# Side-chain swaps in a minibinder against a YbaY family lipoprotein

The target was a YbaY family lipoprotein from Chromobacteriaceae.

Target sequence: MMHDLARRLLIAGATVWLAACASTGHYQPATVSGQVISPVALPAATTAVQIRLLDVSRDGAPARLLAEQTLERPARFPAPFSLIYDRQAVKSDGHYQLEVEIFVDGQLRLQSPHAAPVDLSAAHPVAAIEVKMLGVK

Starting binder sequence: MDELDNVPQSQKIRLEDGSYLHIYRWAMPVPGTDYTIEGEVQILFERDTVSMAEVRRELRRNMREALAAFLAAQ

Predicted starting complex, target first:
């Protein structure tokens, strides 16, 4: 871990990391990759992007959050994301959607206008999600 | 920048048993150098509803305990 593409060193006394409460071997990580596209320039210093994977398999029941990634102060848009979920929590006959929200100065300012269905059975699920200004007026 | 690992981020992952694994990954520059300190913390919660204040409190507690345990093992 001492050398990588950026010639940057991980200097935190490597032994100061918190012990993981759960081994990564207790779940099967899988990813949904993609980009979040904003129609407007956003102030990087105060912008946060939230990508959520929802289980909407049960009609009449609230959507269940399977995974959420938050990107604080993304360097640019399109903002790349790699959402991690547990494959063991996914049912073969389930229905899943992605939602994206963008917060500026702690306030929700943009969101995806439609939940985006995602096929988690694909070998490499990929999404490009465009958000829109909240059109409350 | 196209490098996802250079963006402060967190993940919340629902596990099969209904618990949630929180992964915080962050990076910050080291003053006076061209180096960056990077860190990752994983915390397991039993519920999906956890305030950010509670997350930060648990993070600080776990970091303090882990450091103490490491120092004691020297």
């Amino acid at each position: 871990m001492m050398h990588d593409l950026a010639r940057r060193l991980l200097i935190a006394g490597a032994t100061v990391w918190l012990a993981a409460c759960a081994s990564t071997g207790h779940y099967q990580p899988a990813t949904v990759s993609g980009q979040v596209i904003s129609p407007v320039a956003l102030p990087a210093a105060t912008t946060a992007v939230q990508i959520r994977l929802l289980d909407v398999s049960r009609d009449g029941a609230p959507a269940r959050l399977l995974a959420e990634q938050t990107l604080e102060r993304p360097a640019r848009f399109p903002a790349p994301f790699s959402l991690i979920y547990d494959r063991q929590a996914v049912k073969s006959d389930g229905h899943y959607q992605l939602e994206v929200e963008i917060f500026v100065d702690g306030q929700l300012r943009l969101q995806s206008p439609h939940a985006a269905p995602v096929d988690l059975s694909a070998a490499h699920p990929v999404a490009a999600i465009e958000v829109k200004m909240l059109g409350v007026k | 920048m196209d490098e996802l690992d250079n963006v402060p981020q967190s993940q919340k992952i629902r596990l099969e048993d209904g618990s949630y694994l929180h992964i915080y990954r962050w990076a910050m520059p080291v003053p006076g150098t061209d180096y960056t300190i990077e860190g990752e913390v994983q915390i397991l919660f039993e519920r999906d509803t956890v305030s950010m204040a509670e997350v930060r409190r648990e993070l600080r507690r776990n970091m303090r305990e882990a450091l103490a345990a490491f120092l004691a093992a020297q």

All structures and binding effects described here were computed rather than measured.

## 1. E3D

With E3D, the binder was predicted to bind about as well as the starting design, which remained the incumbent. Binder loop residue E3 had no stable partner, and the shorter aspartate only grazed target A75. A salt bridge appeared between binder R56 and target E72, without evident benefit.

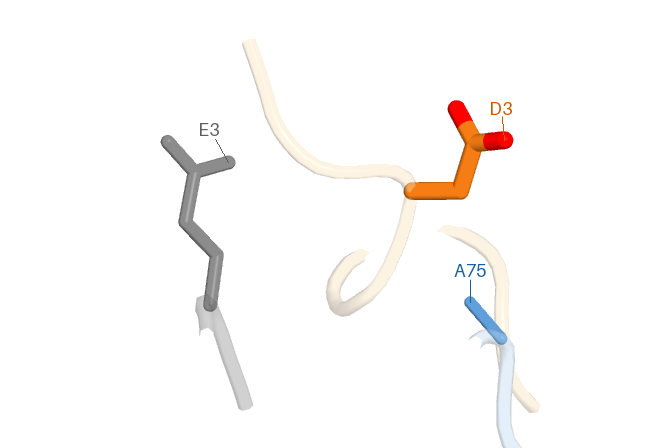
E3D near target A75, with the old binder overlaid on the new pose, the old side chain gray, the new one orange and the target residue blue. Throughout, dashed lines are the polar contacts of just the one model drawn; the discussion ignores those that don't recur across predictions.

## 2. T36V

The T36V swap left predicted affinity essentially unchanged and was not kept. Neither threonine nor the similarly sized, nonpolar valine engaged the target from the binder's third strand. The pose shifted, and binder R56 again paired with target E72.

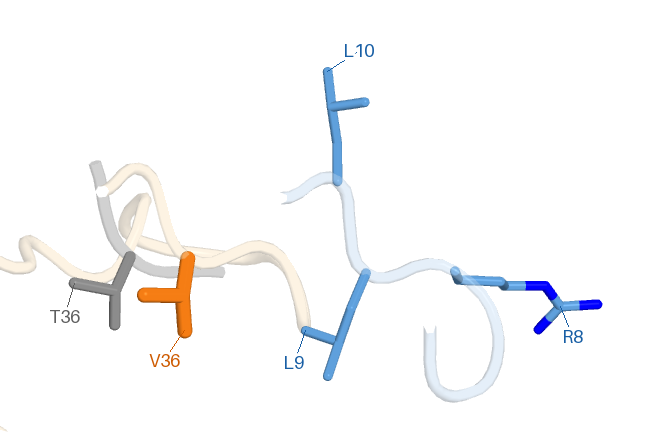
T36V with target R8, L9 and L10.

## 3. Q11F

Set against the incumbent, Q11F was superior in predicted binding and was carried forward. In the binder's first strand, Q11 had rested against target Q69 and I84 and hydrogen-bonded to the backbone of S82 and I84. Phenylalanine gave up those bonds but kept both packing partners in a shifted pose, suggesting that a larger nonpolar surface suited this site.

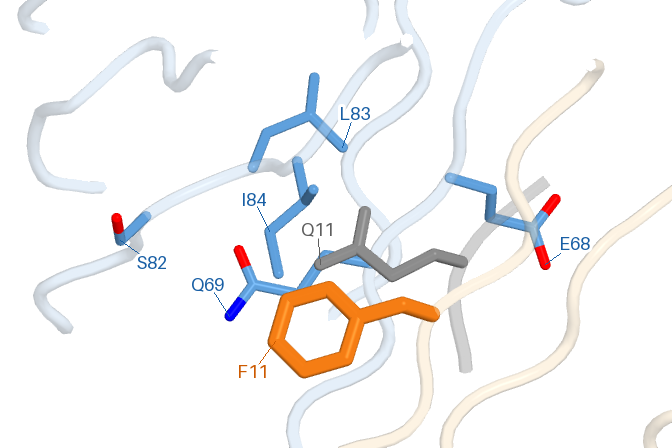
Q11F with target Q69, S82, I84 and their neighbors.

## 4. R25E

For R25E, modelled binding became much stronger, and the variant took over as incumbent. R25, in the binder's second strand, had only brushed target I84, and glutamate made no lasting contact. The pose moved and binder Q9 lost its packing against target L71. These contacts did not explain the gain.

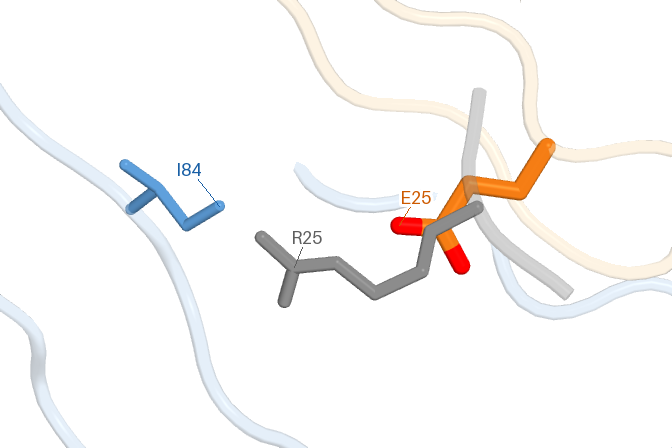
R25E with target I84.

## 5. Y35W+L44R+F70W

With Y35W+L44R+F70W, the binder was expected to bind far worse than the incumbent, which was retained. Loop position 35 lost its faint contact with target R7 and R8, third-strand position 44 grazed target S23 instead of L18, and helix position 70 stayed disengaged. In the shifted pose, binder K12 left target L65, while binder M52 and R56 reached target E68 and E72, respectively. No single swap could be blamed.

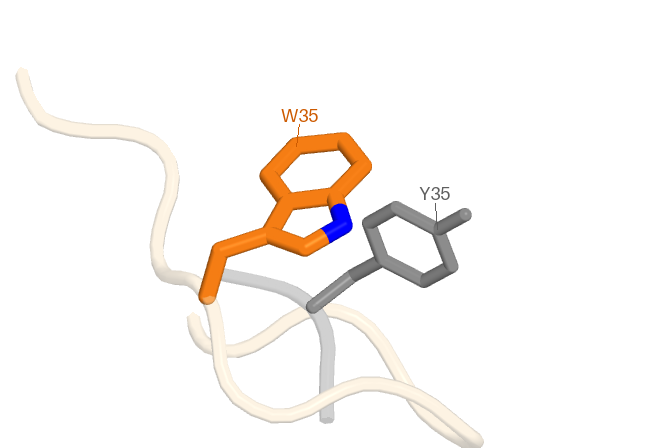
Y35W with the old binder overlaid on the new pose and no target residue near enough to draw.

## 6. R14K+L21E+E38R

The R14K+L21E+E38R swaps sharply lowered computed affinity and were dropped. Binder K14 kept the first strand's backbone bond to target L66 but no longer lay against R64. In the second strand, E21 retained target Y27, lost W17 and hydrogen-bonded to H26, while third-strand position 38 remained peripheral. Binder L15 and E16 both lost target D86, and binder K12 exchanged packing on target L65 for E68. Looser packing around the first strand may have contributed.

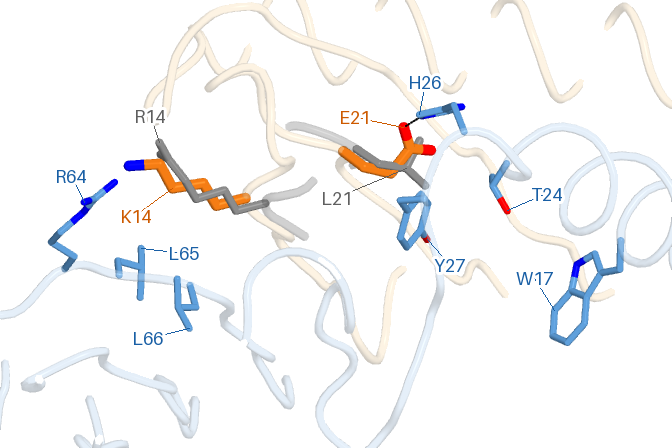
R14K+L21E with target residues including W17, H26, Y27, R64 and L66.

## 7. D5E+G39L+Q42M

Compared with the incumbent, D5E+G39L+Q42M was far inferior in predicted binding and was discarded. Loop position 5 lost a glancing contact with target R73. In the third strand, L39 just reached target G13, and M42 lost glutamine's light touch on target V16 and T15. As the pose shifted, binder N6 and Y20 gained hydrogen bonds, but binder K12 lost target L65 and binder E16 lost its bond to target D86. The cost may therefore have been indirect.

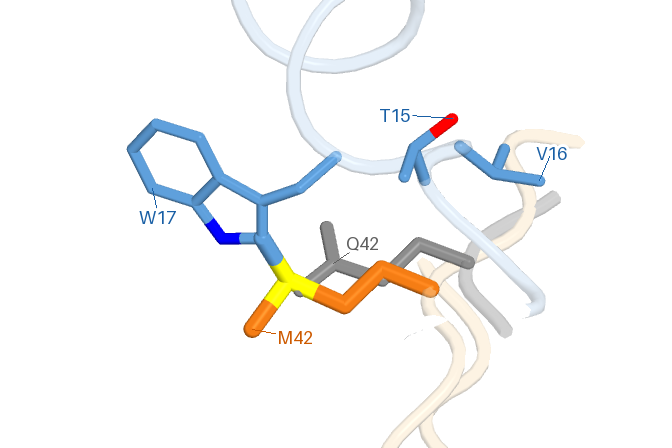
Q42M with target T15, V16 and W17.

## 8. F70Y

In the case of F70Y, modelled binding stayed about where it was, and the incumbent stood. The added hydroxyl took this helix residue from no stable contact to a marginal one with target L9. Binder K12 lost target L65 here too, so that loss alone was unlikely to explain the earlier declines.

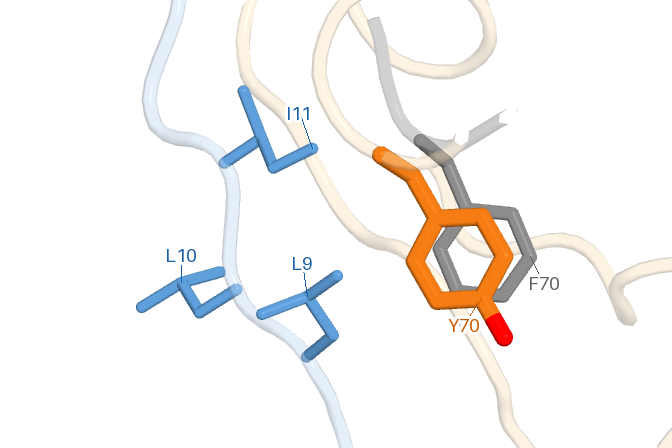
F70Y with target L9, L10 and I11.

## 9. T36I

When T36I was made, the binder was predicted to bind much more weakly, and threonine was kept. Neither residue had a steady target partner. The pose changed, with binder Y20 bonding to the backbone of target L65 as binder K12 left that residue. The contacts offered no clear reason for so large a drop, particularly as valine had been tolerated earlier.

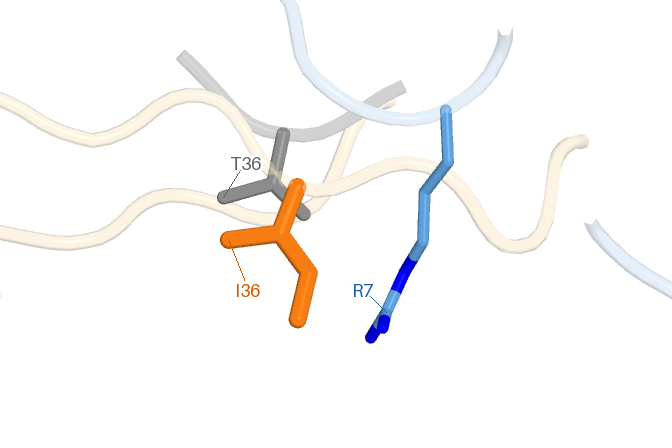
T36I with target R7.

## 10. Q9T+S10P+Q42K

Together, Q9T+S10P+Q42K greatly reduced predicted affinity and were not adopted. Binder S10 had paired backbone to backbone with target T70, whereas proline merely grazed E68, and the backbone bond between binder P8 and target E72 also vanished. Binder position 9 moved from target Q69 to T70 and E72, and binder K42 settled against target W17. Proline lacks an amide hydrogen and plausibly disrupted the strand pairing, although it was not tested alone.

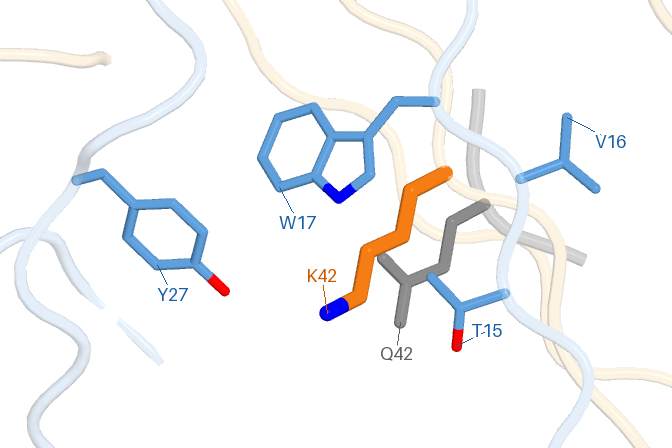
Q42K with target T15, V16, W17 and Y27.

## 11. P8K+L21I+Y35D

Against the incumbent, P8K+L21I+Y35D showed superior computed binding, and all three swaps were carried forward. Binder K8 preserved the backbone bond to target E72, binder I21 kept target Y27 but lost W17, and binder D35 had no stable partner. Binder V7 gained a backbone hydrogen bond to target R73 and binder Q9 regained target L71, though binder K12 lost target L65. Removing proline may have eased pairing at the start of the first strand, but its contribution was not isolated.

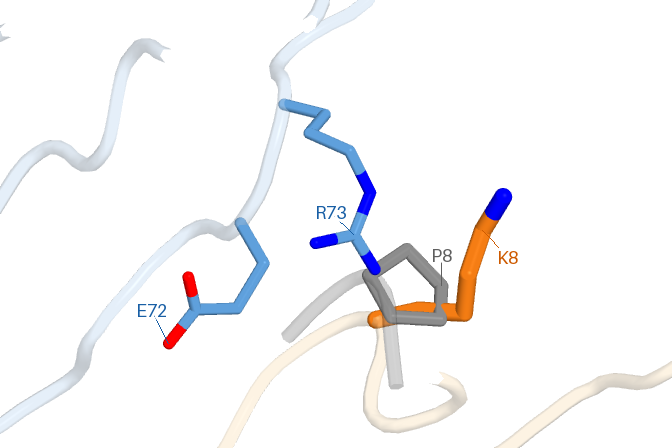
P8K with target E72 and R73.

## 12. E25R

As for E25R, predicted binding held roughly level, so E25 stayed. The restored arginine again brushed target I84 in a shifted pose. Because this reversal did not undo the large gain of variant 4, the value of glutamate appeared to depend on the surrounding sequence or pose.

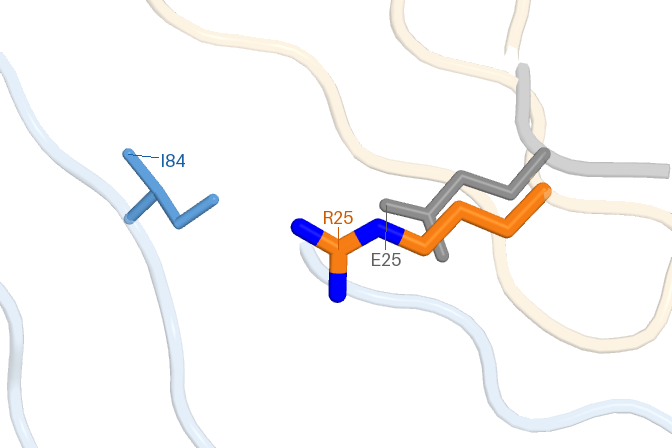
E25R with target I84.

## 13. K12N+G39Q+N62M

With K12N+G39Q+N62M, the binder was expected to bind worse, and the variant was set aside. Binder N12 kept the backbone bond to target E68 but lost lysine's salt bridge and packing there. Third-strand position 39 and helix position 62 lost only faint contacts with target G13 and A14. Binder I13 and R14 also drew away from target D86 and R64, respectively. Losing the charge pair was a plausible cause, though the other swaps could have contributed.

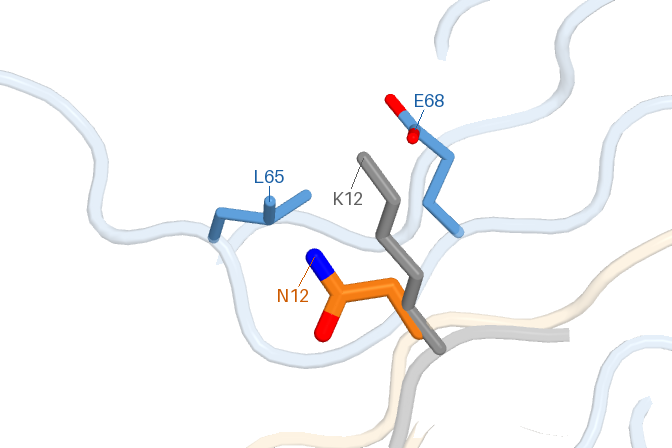
K12N with target L65 and E68.

## 14. T36I

Repeated on the newer incumbent, T36I left modelled affinity about the same and was not kept. Binder T36 by now lay against target L9, while isoleucine only skimmed R7, R8 and L9. The contrast with variant 9 suggested that this swap's effect depended on its background.

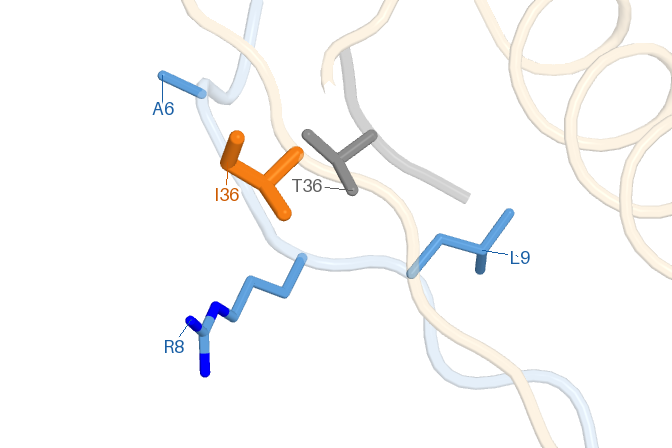
T36I with target A6, R8 and L9.

## 15. E46D

The E46D variant was far inferior to the incumbent in predicted binding and was rejected. Binder loop residue E46 had made only slight contact with target A20, yet with aspartate the binder could not be placed reliably. That contact did not explain why removing one methylene group mattered so much.

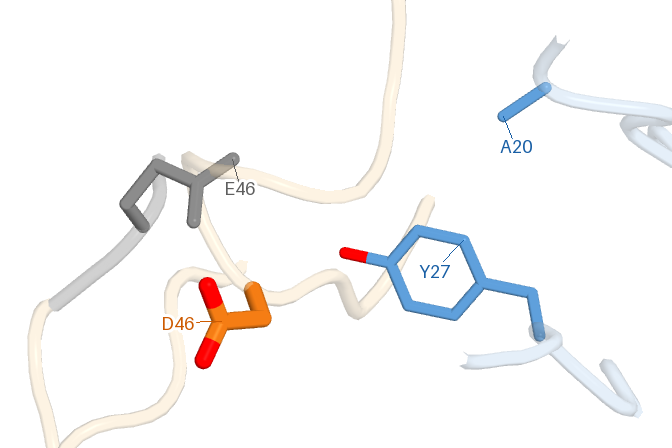
E46D with target A20 and Y27.

## 16. R14Q+E40K+L44R

For R14Q+E40K+L44R, computed binding was largely unmoved, and the incumbent remained. Binder Q14 replaced a like-charge approach to target R64 with a hydrogen bond, preserving the packing and the backbone bond to L66. In the third strand, K40 lost weak contacts with target A14 and V16, and R44 traded packing on target C21 for a light touch on A22 and T24. Gains and losses may have cancelled.

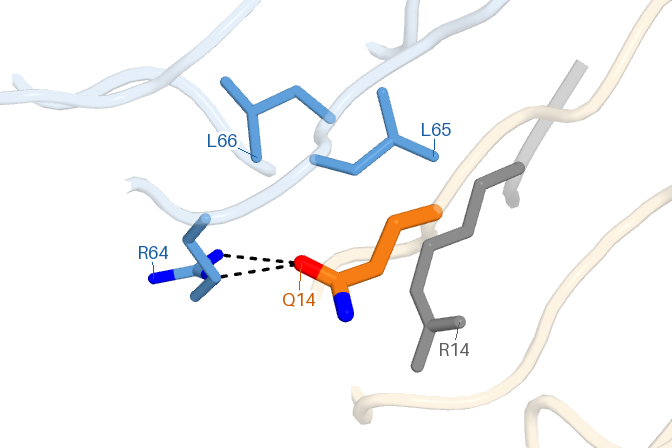
R14Q with target R64, L65 and L66.

## Final design and what the predictions favored

The best design was variant 11, which carried P8K+Q11F+L21I+R25E+Y35D. It was predicted to bind far better than the start, with a confidently modelled interface.

Final binder sequence: MDELDNVKQSFKIRLEDGSYIHIYEWAMPVPGTDDTIEGEVQILFERDTVSMAEVRRELRRNMREALAAFLAAQ

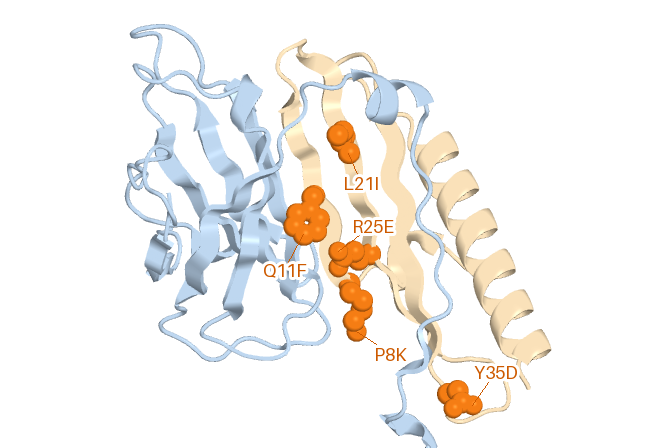
The final complex, with the target pale blue, the binder pale orange and side chains that differ from the start as orange spheres.

The predictions favored a first strand whose backbone paired binder positions 8, 10, 12 and 14 with target E72, T70, E68 and L66. The clearest side-chain preference was an aromatic ring at binder position 11, against target Q69 and I84. A long, positive residue at binder position 12 complemented target E68, while position 14 appeared to accept arginine or glutamine beside target R64.

Aliphatic residues at binder positions 13, 15 and 21 covered target Y27, and binder E16 and Y20 added hydrogen bonds to target D86 and L65. Binder T36, E38, I43, L44 and F70 lay against target L9, L10, L18 and C21, although the side chains preferred there were less well established.

The predictions argued against proline in the pairing strand, a short neutral residue at binder position 12 and a charge at 21, each on the evidence of combined swaps. They also disfavored shortening binder E46. Glutamate at binder position 25 and threonine at 36 were the safer choices, but their advantage depended on the rest of the design.